# Shaping a nanobody against the mitochondrial 10 kDa heat shock protein

Target, the mitochondrial 10 kDa heat shock protein from Dikarya: MSTALKSIKSLAPLLDRVLVQRIKAETRTAAGIYLPESSVKELNEARVLAVGPGGLDKDGKRVSCGVQAGDKVLIPQYGGSPVKVGEEEYTLFRDHDILAKINE

Starting nanobody, numbered sequentially along its chain: QVQLAETGGGLVQPGGARTLSCAASESIFRAIILGWYRQAPGKPRELVAEIDLTDNKKYGDSLKGRFTISRDNAANTVNLQMNNLAPEDTALYYCNAFTIVGGLQNDYWGQGTQVTVSS

Folding the sequences together gives this model.
Amino acid sequence: MSTALKSIKSLAPLLDRVLVQRIKAETRTAAGIYLPESSVKELNEARVLAVGPGGLDKDGKRVSCGVQAGDKVLIPQYGGSPVKVGEEEYTLFRDHDILAKINE
Amino acid sequence: QVQLAETGGGLVQPGGARTLSCAASESIFRAIILGWYRQAPGKPRELVAEIDLTDNKKYGDSLKGRFTISRDNAANTVNLQMNNLAPEDTALYYCNAFTIVGGLQNDYWGQGTQVTVSS
Repeated sequence: MSTALKSIKSLAPLLDRVLVQRIKAETRTAAGIYLPESSVKELNEARVLAVGPGGLDKDGKRVSCGVQAGDKVLIPQYGGSPVKVGEEEYTLFRDHDILAKINE
Repeated sequence: QVQLAETGGGLVQPGGARTLSCAASESIFRAIILGWYRQAPGKPRELVAEIDLTDNKKYGDSLKGRFTISRDNAANTVNLQMNNLAPEDTALYYCNAFTIVGGLQNDYWGQGTQVTVSS
């Protein structure tokens, strides 16, 4: 997948792949002081942006992904396939690698 | 089918402010990108603002930082706050949604709401 993408509209996940973006921690303390970007830790929570049509089972039947666009999810600390679109970083995961849906 | 509905248009004096609101169906509100476009008579439709599911925002170059897009997940609305309006902001303002559902890409458009800035 090309890291030269300029728009998320150009990216449609295939099979059971799920495009997410990690939710960034606040860069400002409760007192309003900005933290340097190098001290901001990435959360293992993410927002689902797009899902593929689903994978195929052993009989060739489509199995939909377990999440949908807009869902908040828990992802592994490591793994996934990073992709950059414009100035933003996104990650592709397989549906089965997503740890949990976080109910809001 | 009407899946996006704009409100908030009308006549406003120069220097004034106005908030446009776009009500979206629940499935459309989960769109990857929600946005506002406008079209003045005799001009092409142009981007005003867009917001994605993670609140990344983009604005059209001609707006000089006067407009703010936001979303209200409880009301399933996307809102455009317009400040310091000028006659050149007179246009038909359209709500837009871009979705990818099951690998299929779709664009949805509202019917538009007219904003007219006159003294």

All structures and binding outcomes here came from computation, and none was measured.

## The three CDRs

Grafting I33V, T54L and F98W onto the starting nanobody greatly improved its predicted grip. The start had no dependable placement on the target. Now Val33 in CDR1 nestled against the target's helical Ile8 and Lys9, Trp98 in CDR3 lay against Lys9, and Leu54 in CDR2 covered the strand residues Gln21, Arg47 and Leu49. Lysine and arginine have long hydrocarbon stems, which plausibly suited these nonpolar partners. No swap could be credited alone, and all three entered the running best.

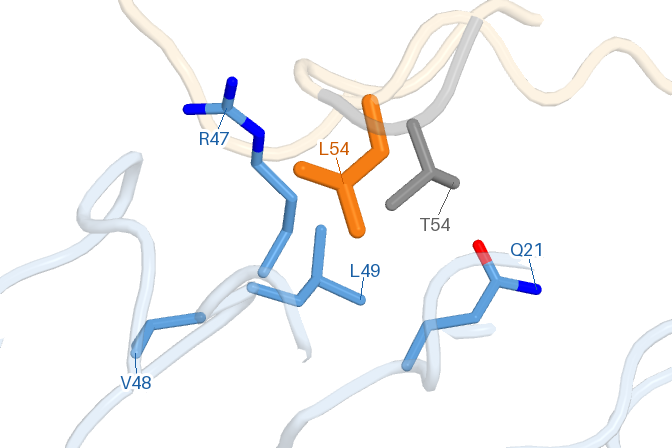
T54L beside target Gln21, Arg47, Val48 and Leu49, with the old side chain gray, the new one orange and target residues blue. In every panel, a dashed line is a polar contact in that particular model; the description keeps to bonds found in a majority of the models.

Within CDR2, the D52L change sharply decreased predicted affinity. Asp52 had touched the target's Leu49 and hydrogen-bonded to its Tyr90, a bond that leucine's side chain cannot make. The variant could not be placed reliably and was dropped.

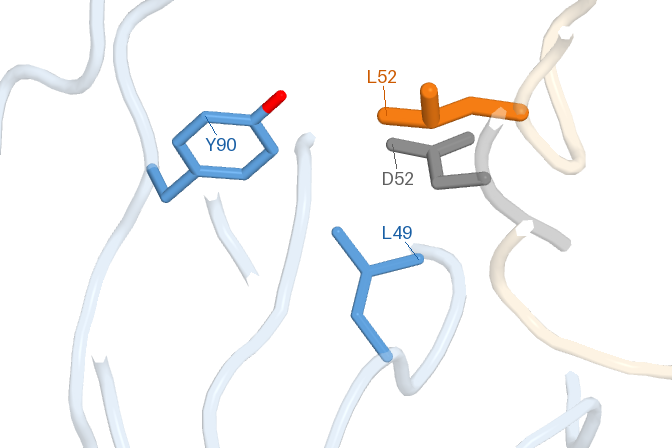
D52L near target Leu49 and Tyr90.

For V33Y in CDR1, the predicted outcome was a large loss of affinity. Val33 had fitted against the target's Ile8 and Lys9, whereas the tyrosine variant found no convincing position. The ring was probably too bulky for that spot, and valine stayed.

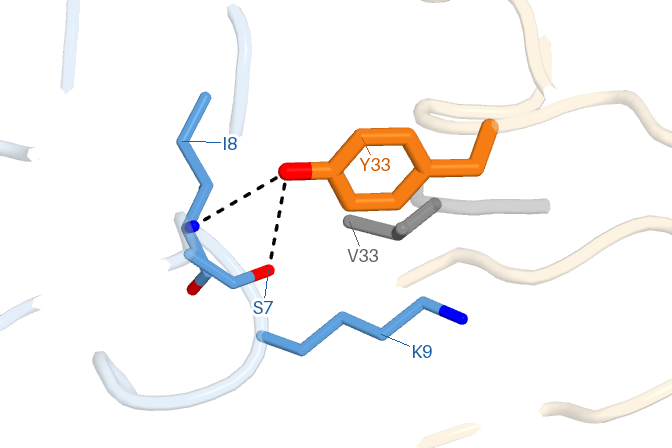
V33Y near target Ser7, Ile8 and Lys9.

Introduced together into CDR2, L53N, L54G and N56S left predicted affinity badly compromised. Leu53 had leaned on the target's Leu49, Leu54 had covered Gln21, Arg47 and Leu49, and Asn56 had hydrogen-bonded to Gln21 while touching Glu88. With less nonpolar surface and a shorter polar side chain, the variant had no trustworthy binding mode. It was discarded, with the blame undivided.

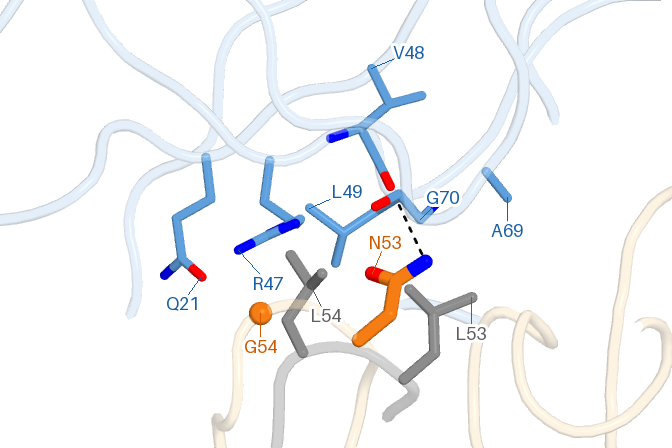
L53N and L54G near target Gln21, Arg47, Val48, Leu49, Ala69 and Gly70.

## CDR3 and the loop around target Ala12

A change was made to CDR3, I100Y, and the predicted outcome for binding was an improvement. Ile100 had rested on the target's Ala12. Tyr100 reached Pro13 and Val51 as well and hydrogen-bonded to the Pro13 backbone. This wider reach and polar anchor apparently outweighed the binder's Gln105 slipping from its close fit against Ala12. The variant became the running best.

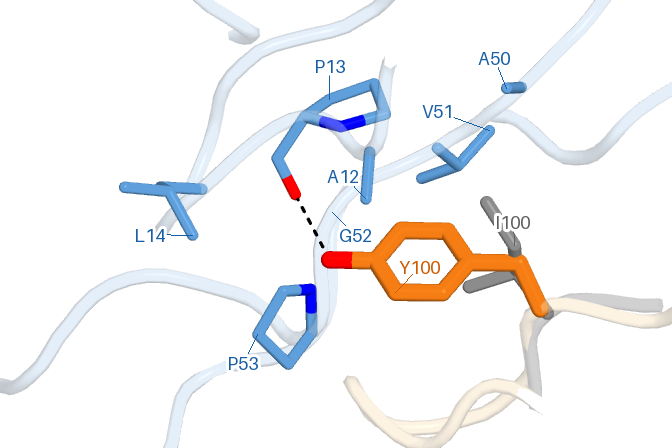
I100Y near target Ala12, Pro13, Leu14, Ala50, Val51, Gly52 and Pro53.

Grafting Q105G onto the running best greatly loosened its modelled grip. Gln105 in CDR3 had only grazed the target's Lys9 and Ala12, and glycine made no lasting contact. So small a difference did not explain the drop, although glycine may have made the loop too flexible. Gln105 was kept.

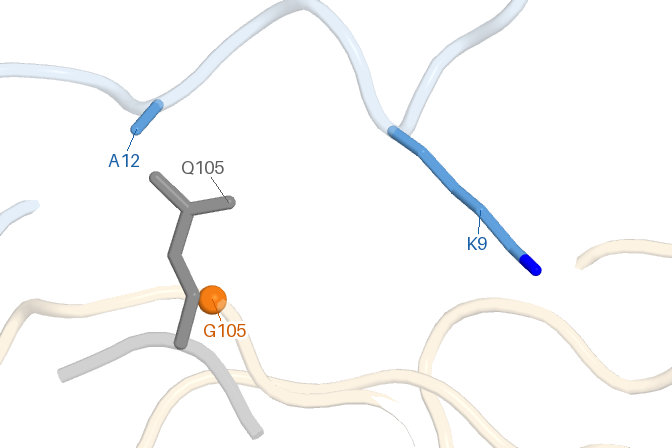
Q105G near target Lys9 and Ala12.

## The surface from target Lys9 to Tyr90

Within the Tyr100 binder, the D52L change steeply decreased predicted affinity. Asp52's bond to the target's Tyr90 and contact with Leu49 gave way to faint brushes with Ile8 and Tyr90. The binder also lost Val33's contact with Ile8, Glu50's hydrogen bond to Ser7 and Asn56's contact with Glu88. Asp52, which was retained, seemed to help seat its neighbors.

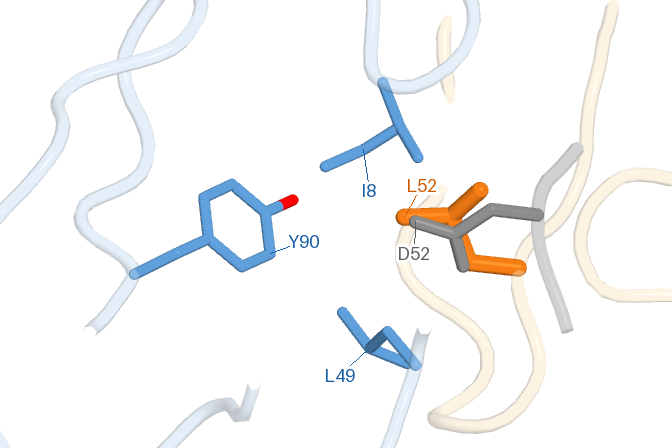
D52L near target Ile8, Leu49 and Tyr90.

For L53T in CDR2, the predicted outcome was a loss of affinity. In the running best, Leu53 sat against the target's Ala69, while the shorter, more polar threonine merely skimmed Leu49. A new hydrogen bond from the binder's Lys58 to the target's Tyr90 evidently did not compensate, and leucine stayed.

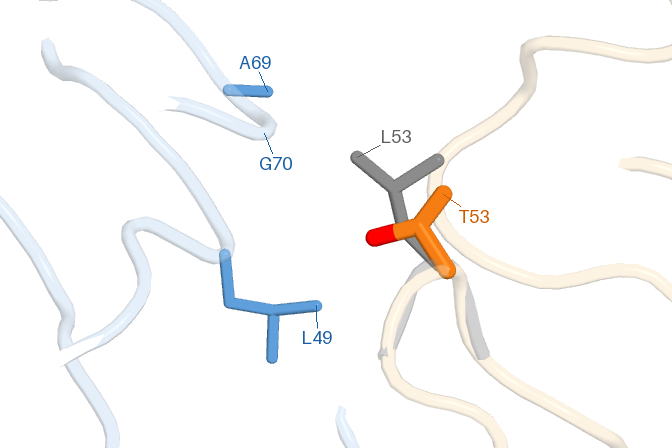
L53T near target Leu49, Ala69 and Gly70.

Introduced into CDR3, W98Q gave a severely compromised predicted affinity. Trp98 had lain against the target's Lys9, and without it the binder's placement became uncertain. An indole offers lysine a broad, electron-rich face that glutamine probably could not replace. The swap was rejected.

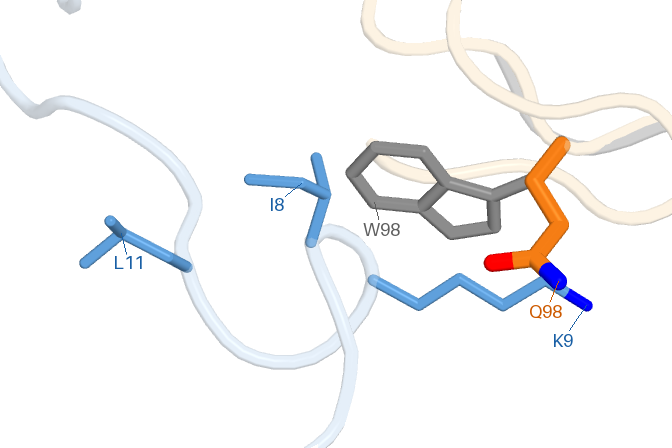
W98Q near target Ile8, Lys9 and Leu11, with the variant laid onto the earlier design's pose.

The CDR2 acid was lengthened by D52E, and the predicted outcome for binding was a steep decline. Glu52 kept the hydrogen bond to the target's Tyr90 but touched Ile8 instead of Leu49. The binder's Glu50 traded its bond to Ser7 for a salt bridge with Lys9, Asn96 lost its bond to Lys9, Leu54 shifted from Leu49 toward Gln21, and Ile32 gained contact with Ile8. Keeping the carboxylate was not enough, suggesting that its reach mattered too. Asp52 remained.

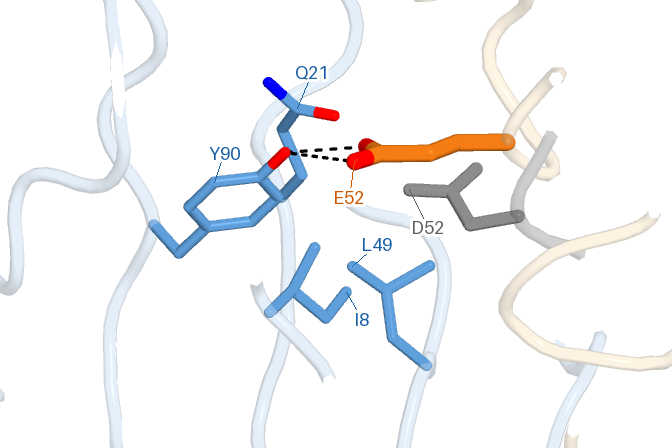
D52E near target Ile8, Gln21, Leu49 and Tyr90.

Grafting I32F onto the running best greatly weakened its predicted grip. Ile32 in CDR1 had met the target's Leu49 and Ala50, and phenylalanine kept both while adding Ile8. The contacts did not account for the loss, though the rigid ring may have fitted awkwardly. Isoleucine stayed.

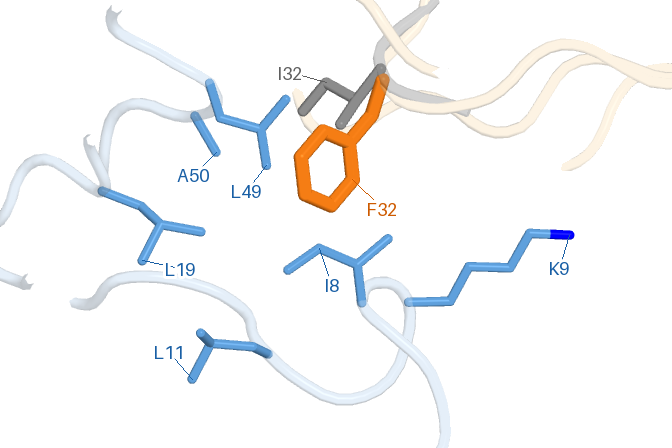
I32F near target Ile8, Lys9, Leu11, Leu19, Leu49 and Ala50.

Within the binder, L54Y, Q105D and D107S together sharply decreased predicted affinity. Like Leu54, Tyr54 touched the target's Arg47 and Leu49, and it added contact with Val48 and hydrogen bonds to the Val48 and Gly70 backbones. In CDR3, however, Asp107's salt bridge to Lys9 vanished, as did Gln105's light contacts, and neither replacement engaged the target steadily. The binder's Asp52 also let go of Leu49 and Tyr90. These losses may have outweighed the gains, but no swap was isolated, and none was kept.

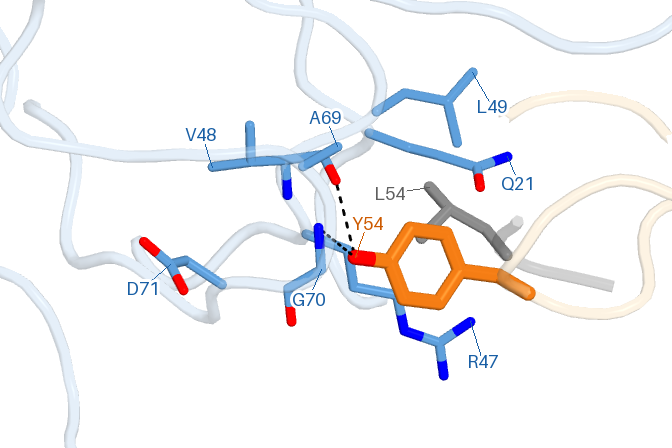
L54Y near target Gln21, Arg47, Val48, Leu49, Ala69, Gly70 and Asp71.

## CDR2, CDR3 and the target's loops

For K58R in CDR2, the predicted outcome was a gain of affinity. Both lysine and arginine lay against the target's Lys6 and hydrogen-bonded to its backbone, so the contacts left the gain unexplained. Arginine's flat guanidinium group may have offered better bonding geometry. Arg58 joined the running best.

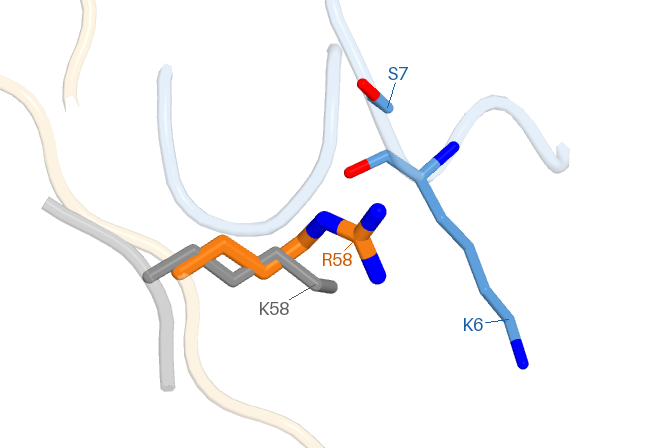
K58R near target Lys6 and Ser7.

Introduced together, D52W, W98D and G102L left predicted affinity heavily compromised, and no credible complex emerged. The swaps removed Asp52, which had bonded to the target's Tyr90, and Trp98, which had covered Lys9. They also added bulk in CDR3, where Gly102 had just brushed the target's Pro53. Earlier single swaps made positions 52 and 98 the likely suspects. The variant was dropped.

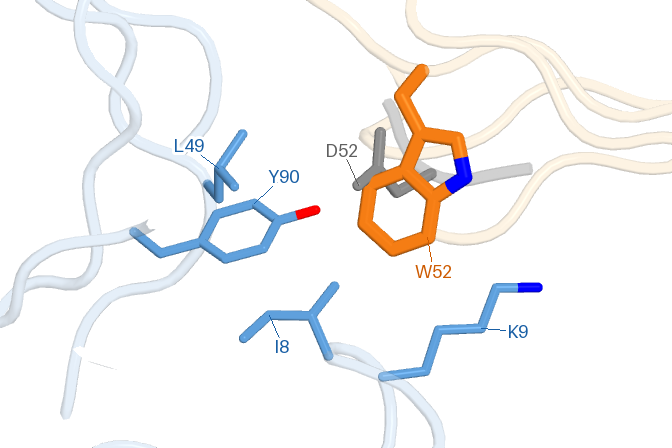
D52W near target Ile8, Lys9, Leu49 and Tyr90.

Three changes were made, V33T, L53W and Y100D, and the predicted outcome for binding was a large decline. Thr33 kept the target's Ile8 but lost Lys9, and Trp53 met Gly70 instead of Leu49. Asp100 gave up tyrosine's hold on Ala12 and Pro13 and only grazed Ala50 and Val51. Elsewhere, the binder's Ile32 left Leu49, its framework Tyr37 lost a bond to Lys9, and Arg58 lost its bond to Lys6. New contacts from Glu50 to the target's Ser7 and Ile8, and from Arg58 to Val85, suggested a shifted binder. This variant could not show which swap was responsible, and it was set aside.

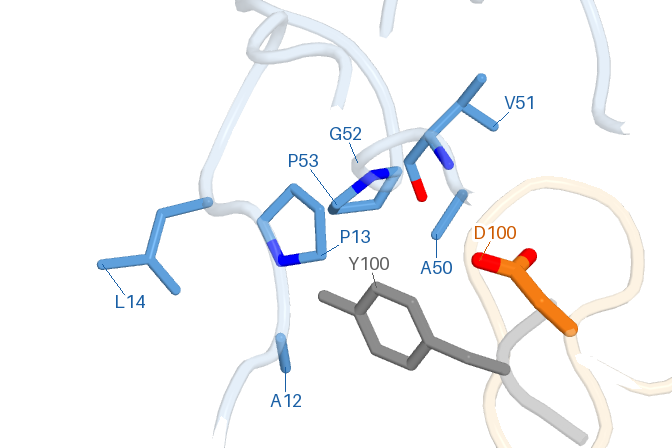
Y100D near target Ala12, Pro13, Leu14, Ala50, Val51, Gly52 and Pro53.

Grafting D52L onto the running best, now carrying Arg58, greatly loosened its predicted grip. Leu52 rested on the target's Ile8 and gave up Leu49 and Tyr90. The binder also lost Glu50's bond to Ser7, Leu54's contact with Leu49 and Arg58's close fit against Lys6. The disturbance again spread along CDR2, and Asp52 stayed.

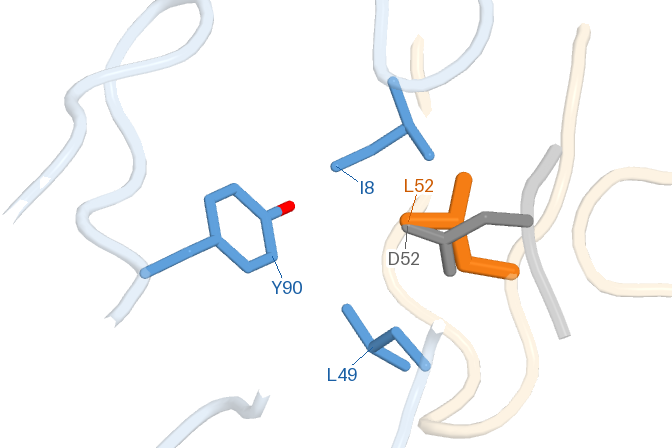
D52L near target Ile8, Leu49 and Tyr90.

Within CDR3, the Y100D change alone increased predicted affinity. Tyr100 had held the target's Ala12 and Pro13, whereas Asp100 settled against Ala50 and Ala69 and hydrogen-bonded to the Val51 backbone. The binder's Gln105 gained a bond to the Leu11 backbone, Ile32 reached Ala69 and Leu53 reached Arg47, although Asp52 and Leu54 left Leu49. Tyrosine and aspartate each found a backbone partner, which may explain why both suited this position. The swap was kept, and the earlier triple variant's decline now pointed to V33T, L53W or their interplay with Asp100.

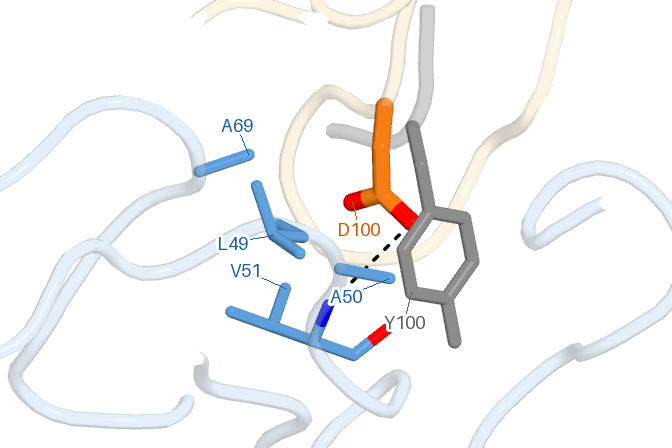
Y100D near target Leu49, Ala50, Val51 and Ala69, with the old binder laid onto the new pose.

## The interface as a whole

The overall best carried I33V, T54L, K58R, F98W and I100D. It had a confidently modelled interface and was predicted to bind far better than the start.

Its sequence: QVQLAETGGGLVQPGGARTLSCAASESIFRAIVLGWYRQAPGKPRELVAEIDLLDNKRYGDSLKGRFTISRDNAANTVNLQMNNLAPEDTALYYCNAWTDVGGLQNDYWGQGTQVTVSS

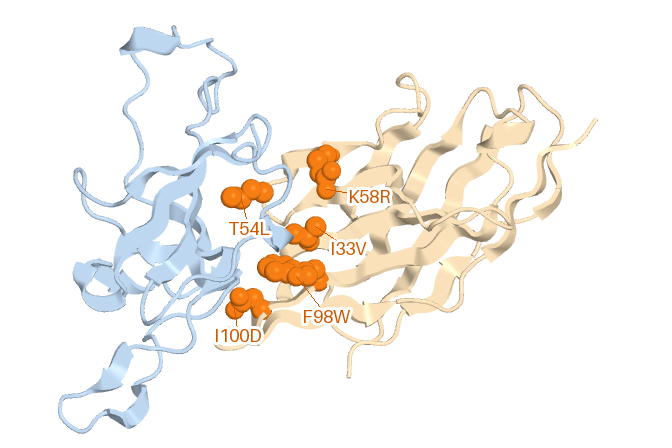
The whole final complex, with the target pale blue, the binder pale orange and side chains that differ from the start as orange spheres.

The predictions favored a binder that surrounded the target's Lys9, with Val33 and Trp98 against it, hydrogen bonds from Tyr37 and Asn96, and a salt bridge from Asp107. On the target's Gln21, Arg47, Leu49 and Ala69, they favored the aliphatic side chains Ile32, Leu53 and Leu54, although Leu54 was never tested alone.

Polar anchors completed the modelled interface. The binder's short Asp52 bonded to the target's Tyr90, Asn56 to Gln21 and Tyr90, and Glu50 to Ser7. Arg58, Asp100 and Gln105 bonded to the target backbone at Lys6, Val51 and Leu11, respectively.

The predictions disfavored aromatic rings at binder positions 32 and 33, a nonpolar or longer side chain at 52, threonine at 53, glutamine in place of Trp98, and glycine at 105. Overall, they favored closely fitting nonpolar side chains and polar groups of suitable reach over added bulk.